Designing a minibinder against an AhpC/TSA domain protein from Acidisarcina polymorpha

The target, an alkyl hydroperoxide reductase subunit C/thiol specific antioxidant domain-containing protein: MTRLDAGAGLRPVAAVVLFFIATDCPISNRYSPELRRLAAEFAGRPIAFWLVYPNAGETGEGVLRHRASFGGSVDPFQGHVLLHPSAELMAITHATITPQAMVLVPEKAGAKLKLVYSGRIDDRYLDIGRERPQATRHDLELAIRAVLDDQPVSPAGGPPVGCGIISEAMLHGGAGK

The starting binder, 64 residues long: MKELKMSLEEIEERLQYMVDKGYITEESAEELLREIKEDPDSFAYEFFIALMGGDDSINPLRRA

Backbone model:
Amino acid sequence: MTRLDAGAGLRPVAAVVLFFIATDCPISNRYSPELRRLAAEFAGRPIAFWLVYPNAGETGEGVLRHRASFGGSVDPFQGHVLLHPSAELMAITHATITPQAMVLVPEKAGAKLKLVYSGRIDDRYLDIGRERPQATRHDLELAIRAVLDDQPVSPAGGPPVGCGIISEAMLHGGAGK
Amino acid sequence: MKELKMSLEEIEERLQYMVDKGYITEESAEELLREIKEDPDSFAYEFFIALMGGDDSINPLRRA
């Protein structure tokens, strides 16, 4: 059980939020300010926010430049970056699109990971080429608050919109089946 | 599955490998290692296992 009580001193991390993003995905890049806002808003809460770059062609140099382009004088992600996530993490998260977000929490009795949210960040994009001026439902933020309040997590109100994630096999054209 | 328990030395070697490859930052590796040392049964260890994947994913001998 995640403990979120005030006044008890340091708490172990209660949740990890993963942002699946890509350096060359326009929709992913348009979300950078919202990702910063979310990470900063929950600073001081027992939640770690990770930037995950899943596409096989991403490089360390490209990621470094991309992270610098987020702006701001403080890194609300605290250096939590993952380049080339493992096959196991991809299987746990079922990530298919950038941008997409996941929330992982500890399962009862401690250590096992439980995926409690997987989906869009919000409803700013209805489809490729159909963008709202401003999101009207902040699906991920609702999920994060539900976790912190020990409440059931609602699923996203619609599918993620963005760029398909490119695996190593897709990049080299040798996927077999 | 993540059935095998790793020594702290192996965990540190794999974290360093990921840092050397640029997969994670030095800061995040240090944080994970610290949390695992303080509580080896913690969420941090299971998250480390997920980041690392199976031995074949980031095995330095197989990747070299």

The site is largely hydrophobic. The target's strands supply Val16, Leu18, Trp50, Val81, Leu82, Leu83, Leu104 and Leu113. Its loops add Val13 and Ala111, along with hydrogen-bonding groups at Gly79, His80, His84 and Ser86. The binder meets this surface with its second and third helices and the loop leading into helix 2.

All structures and effects on binding described here come from computed models of the complex, not from measurements. Each trial mutates the best design so far, the incumbent, and is compared with it.

Trial 1. Tyr23Asp, Glu31Met and Leu51Phe together come out far behind in the prediction. In the starting binder, loop residue Tyr23 makes a backbone hydrogen bond with the target's Leu83 and rests against its His84. Glu31 in helix 2 hydrogen-bonds to the target's His80, and Leu51 in helix 3 lies on the target's Leu82. The variant has no reliable docked model. Methionine cannot replace the carboxylate's hydrogen bond, and phenylalanine may crowd its site, but the three effects cannot be separated.

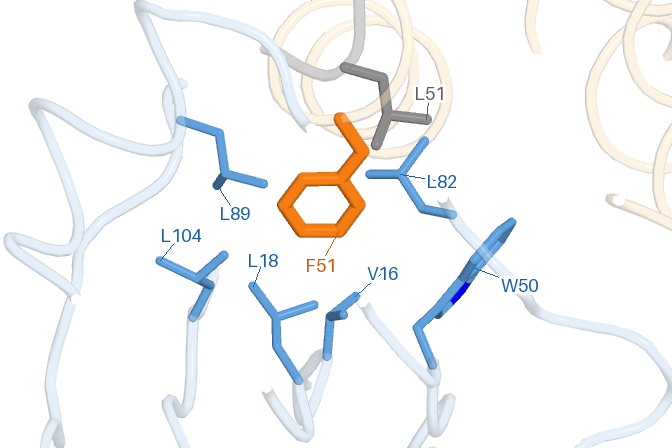
Leu51Phe near the target's Trp50, Leu82 and Leu89, with the old side chain gray, the new one orange and target residues blue. Each close-up shows one of several predicted models, with close polar atoms joined by dashes; the text goes by what most predictions agree on, which may be fewer bonds.

Trial 2. With Glu35Arg, Ile49Leu and Met52Tyr, predicted affinity is much lower. The original residues, the first in helix 2 and the others in helix 3, only graze the target's Val13, Glu88 and Ser86, respectively. Even so, the variant cannot be placed on the target with confidence. Such light contacts do not explain the size of the loss.

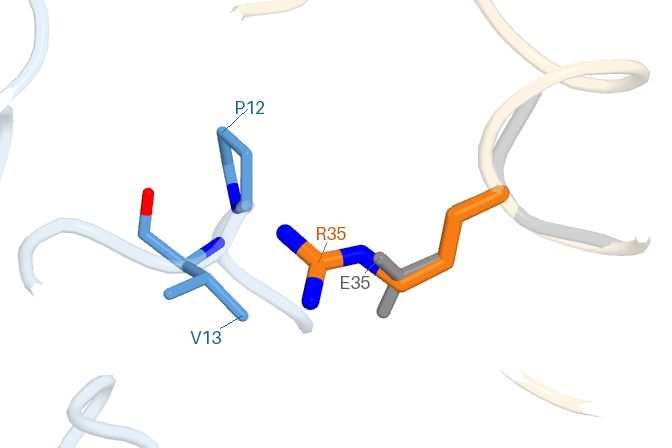
Glu35Arg, overlaid on the earlier design's pose, with the target's Pro12 and Val13.

Trial 3. Asp41Asn is predicted to be neutral. The binder's Asp41 sits in a loop and just brushes the target's Ala111, while the asparagine makes no lasting contact. The negative charge appears to matter little here, and the starting design remains the incumbent.

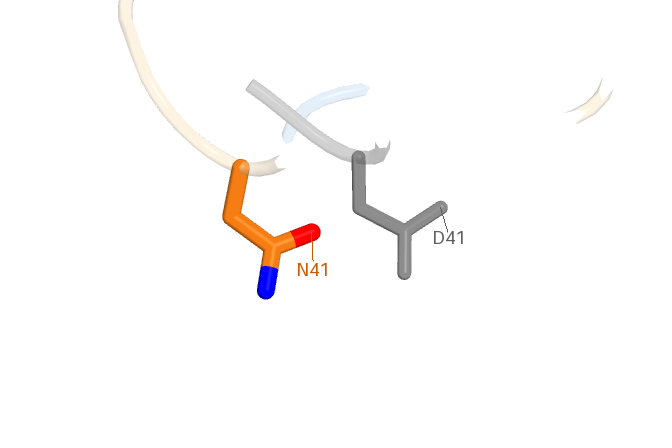
Leu-to-backbone context aside, the close-up shows Asp41Asn, with no target residue near enough to be drawn.

Trial 4. Leu32Ala is predicted to be strongly deleterious. From helix 2, the binder's Leu32 lies against the target's Trp50, and the alanine variant has no dependable binding pose. A methyl group probably cannot cover the indole ring as leucine does, and it may also leave the binder's own helices less well supported.

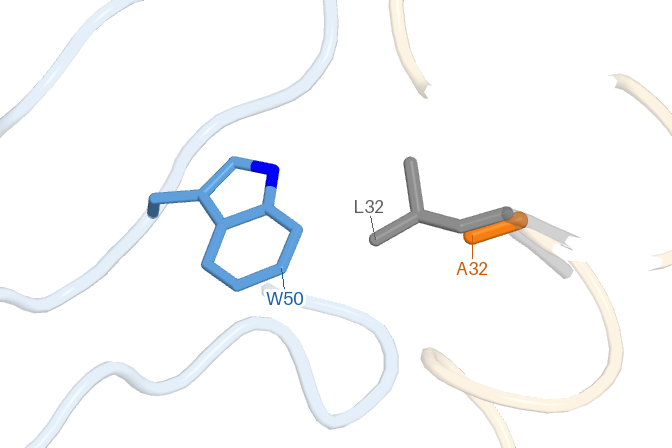
Leu32Ala, overlaid on the earlier design's pose, beside the target's Trp50.

Trial 5. The Thr25Ser variant is predicted to bind worse. In the loop before helix 2, the binder's Thr25 hydrogen-bonds to the backbone of the target's Gly79 and also touches its Val81. Serine keeps the hydrogen bond but loses the valine contact, which suggests that threonine's methyl group is useful. A new contact between the binder's Ile24 and the target's Trp50 does not make up the difference.

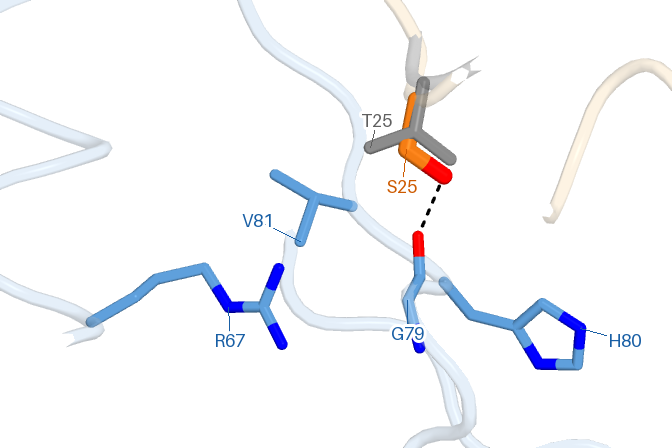
Thr25Ser with the target's Gly79, His80 and Val81.

Trial 6. Predicted affinity decreases sharply with Tyr23Lys, Phe43Glu and Glu46Ala, and no trustworthy pose emerges. In the incumbent, Phe43 of helix 3 spreads over the target's Val13, Val16, Leu104, Val105, Pro106 and Leu113, while Glu46 leans on its Ala111 and Leu113. Burying a carboxylate in that nonpolar patch would be costly, so Phe43Glu is a reasonable suspect. However, the side chains at binder positions 23 and 46 change at the same time, so this remains an inference.

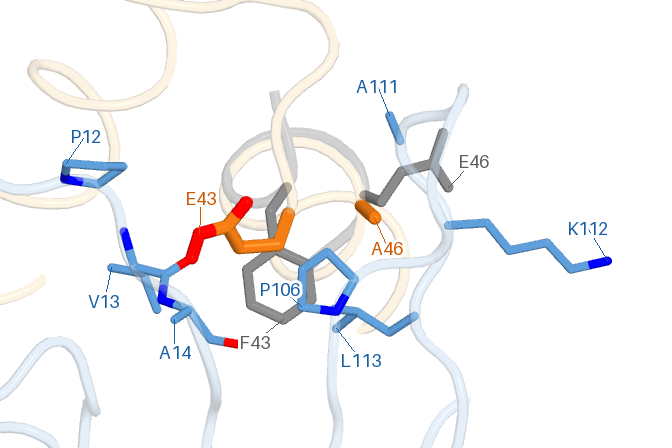
Phe43Glu and Glu46Ala near the target's Val13, Pro106, Ala111 and Leu113.

Trial 7. Phe47Leu comes out far behind in the prediction. The binder's Phe47, in helix 3, sits on the target's Val16, Leu18 and Trp50. With leucine there, the complex is no longer modelled convincingly. Since both residues are hydrophobic, this spot seems to need the size or flat shape of the ring.

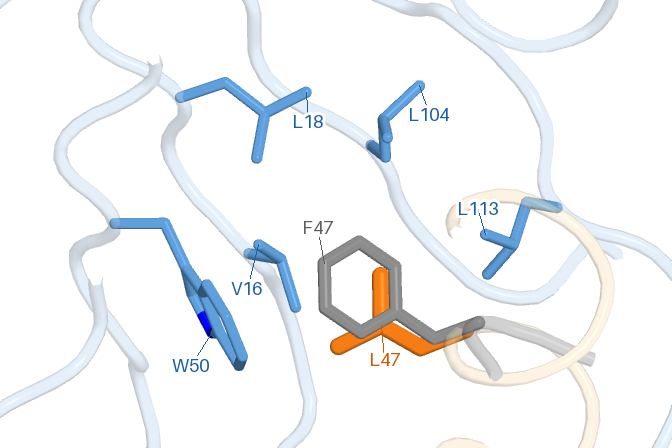
Phe47Leu among the target's Val16, Leu18 and Trp50.

Trial 8. Tyr23Lys is predicted to be beneficial, and the variant becomes the incumbent. The binder's backbone hydrogen bond with the target's Leu83 survives. The side chain trades tyrosine's contact with the target's His84 for one with its Leu82, which lysine's long aliphatic stem could suit. The binder's Ile24 also settles against the target's Trp50, although that happens in trial 5 too without a net gain. This result points to the other two mutations as the likely trouble in trial 6.

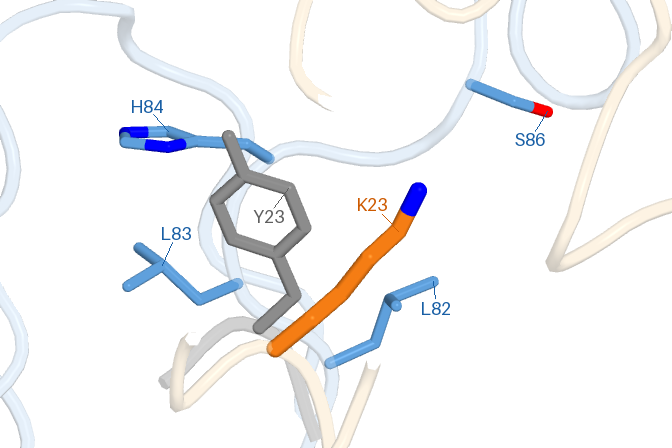
Tyr23Lys alongside the target's Leu82, Leu83 and His84.

Trial 9. Combining Lys23Leu, Glu35Arg and Phe47Ile gives a much lower predicted affinity, with no credible docked structure. The variant replaces the binder's lysine beside the target's Leu82, puts arginine near the target's Val13, and removes the ring that covers the target's Val16, Leu18 and Trp50. Given trial 7, losing that ring could be enough. Arginine at position 35 also appears in trial 2, but it is never tested alone.

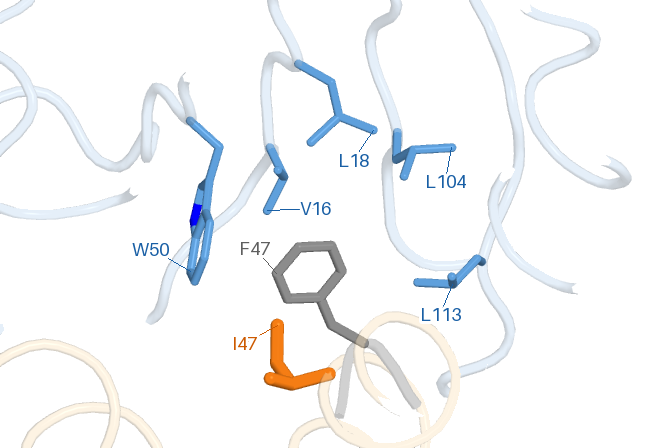
Phe47Ile, overlaid on the earlier design's pose, with the target's Val16, Leu18 and Trp50.

Trial 10. Glu35Gln and Glu46Leu increase predicted affinity, and both are carried forward. The binder's Gln35 now rests on the target's Val13, which the glutamate hardly reached. Leu46 keeps the contacts with the target's Ala111 and Leu113 and adds its Lys112. Each mutation removes a charge beside nonpolar surface, a plausible source of the gain, though their shares are unknown. The pair prevails even as the binder's Glu31 loses its hydrogen bond to the target's His80.

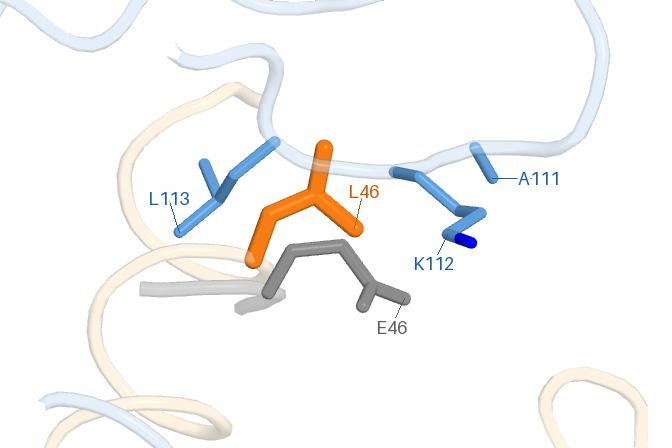
Glu46Leu next to the target's Ala111, Lys112 and Leu113.

Trial 11. The variant carrying Lys2Ser, Lys23Tyr and Leu46Lys is predicted to bind far worse. Binder position 2 makes no stable target contact with either residue. In the incumbent, Lys23 now hydrogen-bonds to the backbone of the target's His84 as well as its Leu83, and tyrosine swaps the His84 bond for simple packing. Lys46 still reaches the target's Ala111 and Leu113, but no longer its Lys112, where like charges may repel. Undoing the mutation from trial 8 and returning a charge to position 46 could both contribute. New hydrogen bonds from the binder's Ser28 to the target's Gly79 and His80 do not rescue the design.

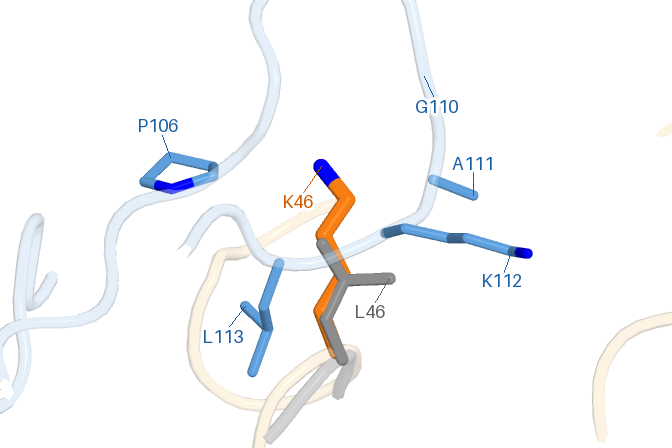
Leu46Lys with the target's Ala111, Lys112 and Leu113.

Trial 12. Ser28Ala, Glu31Asp and Ile49Lys come out ahead in the prediction, giving a new incumbent. In helix 2, the binder's Ala28 touches the target's Trp50 and His80 just as serine did, and alanine generally favors a helix more. The shorter Asp31 recovers the hydrogen bond to the target's His80. Lys49, like the isoleucine before it, only skims the target's Glu88, so there is no modelled salt bridge to credit. The recovered bond is the most visible change, but no variant isolates it.

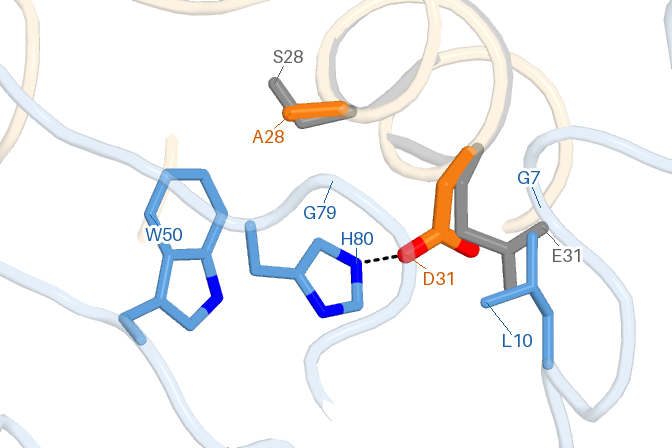
Ser28Ala and Glu31Asp near the target's Trp50, Gly79 and His80.

Trial 13. With Phe43Ala and Gly54Glu, predicted affinity is essentially unchanged, and the incumbent stays. The binder's Ala43 gives up much of phenylalanine's broad footprint, keeping the target's Val13 and Pro106 and adding a backbone hydrogen bond with Val13. Its neighbors seem to compensate: Leu46 reaches the target's Pro106, and Phe47 extends to its Leu89 and Leu113. Binder loop position 54 stays at the fringe of the target's Glu88. In this background, then, a large ring at position 43 appears dispensable despite its extensive contacts.

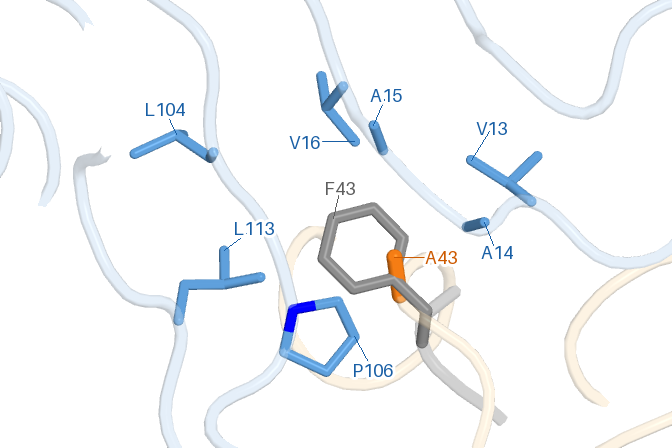
Phe43Ala with the target's Val13, Val16, Pro106 and Leu113.

Trial 14. Ile24Arg causes a large decrease in predicted affinity. The binder's Ile24 lies in the loop before helix 2, against the target's Trp50, and the arginine variant has no well-defined pose. Arginine can stack on tryptophan in other settings, but here a long, charged side chain probably fits poorly where a compact hydrophobic one sits.

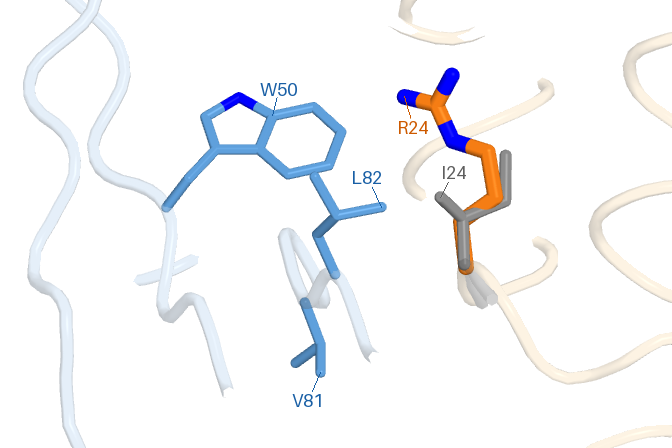
Ile24Arg beside the target's Trp50, Val81 and Leu82.

Trial 15. Ile58Leu is predicted to be neutral. This position lies in a loop near the binder's C terminus, and neither side chain makes sustained contact with the target. Little change is expected from a conservative swap there, and it is not kept.

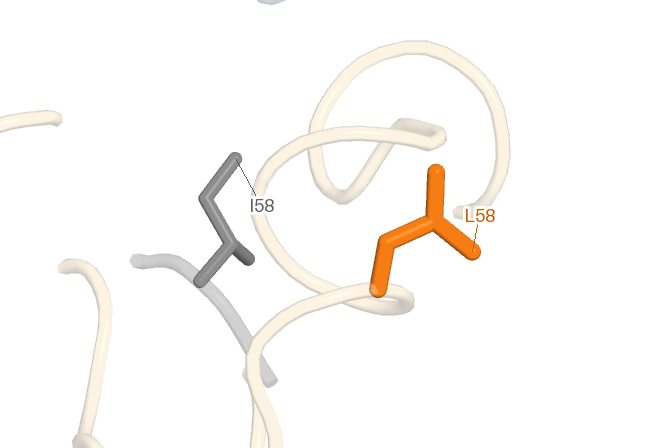
Ile58Leu, with the old binder overlaid on the new pose and no target residue close enough to be drawn.

The best design overall is the one from trial 12, carrying Tyr23Lys, Ser28Ala, Glu31Asp, Glu35Gln, Glu46Leu and Ile49Lys. It has a confidently modelled interface and is predicted to bind far better than the starting binder.

Its sequence: MKELKMSLEEIEERLQYMVDKGKITEEAAEDLLRQIKEDPDSFAYLFFKALMGGDDSINPLRRA

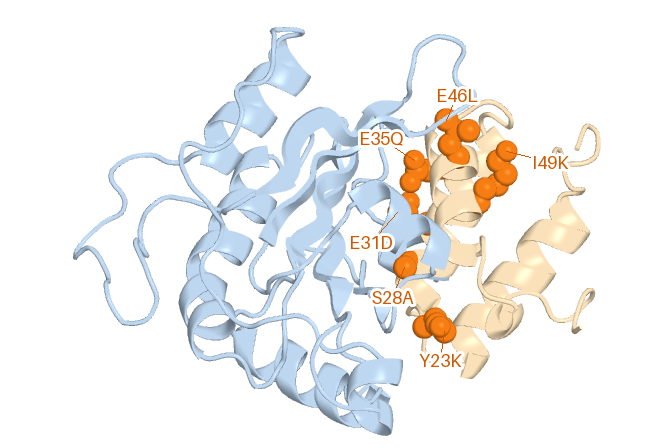
The whole final complex, with the target pale blue, the binder pale orange and the side chains that differ from the start as orange spheres.

Above all, the predictions favor close hydrophobic packing around the target's Trp50. On the binder, that means an aromatic ring at position 47, leucine at 32 and a compact nonpolar residue such as isoleucine at 24, with Ala28 and Leu51 completing the cluster. Along the target's stretch from Gly79 to His84, they favor side chains that can both pack and hydrogen-bond, namely lysine at binder position 23 and threonine at 25. Aspartate at 31, facing the target's His80, also belongs to the best design, though its support comes from a combined change.

Toward the target's Val13, Ala111 and Leu113, the predictions favor uncharged residues, with binder Gln35 and Leu46 succeeding as a pair. Phe43 covers this patch broadly, but a variant with alanine there holds level. The clearest things to avoid are shrinking binder residues 32 or 47, removing the methyl group at 25 and placing arginine at 24. Glutamate at 43, lysine at 46 and arginine at 35 deserve caution too, although they appear only alongside other mutations. Conservative swaps at the outlying positions 41 and 58 offer no predicted gain.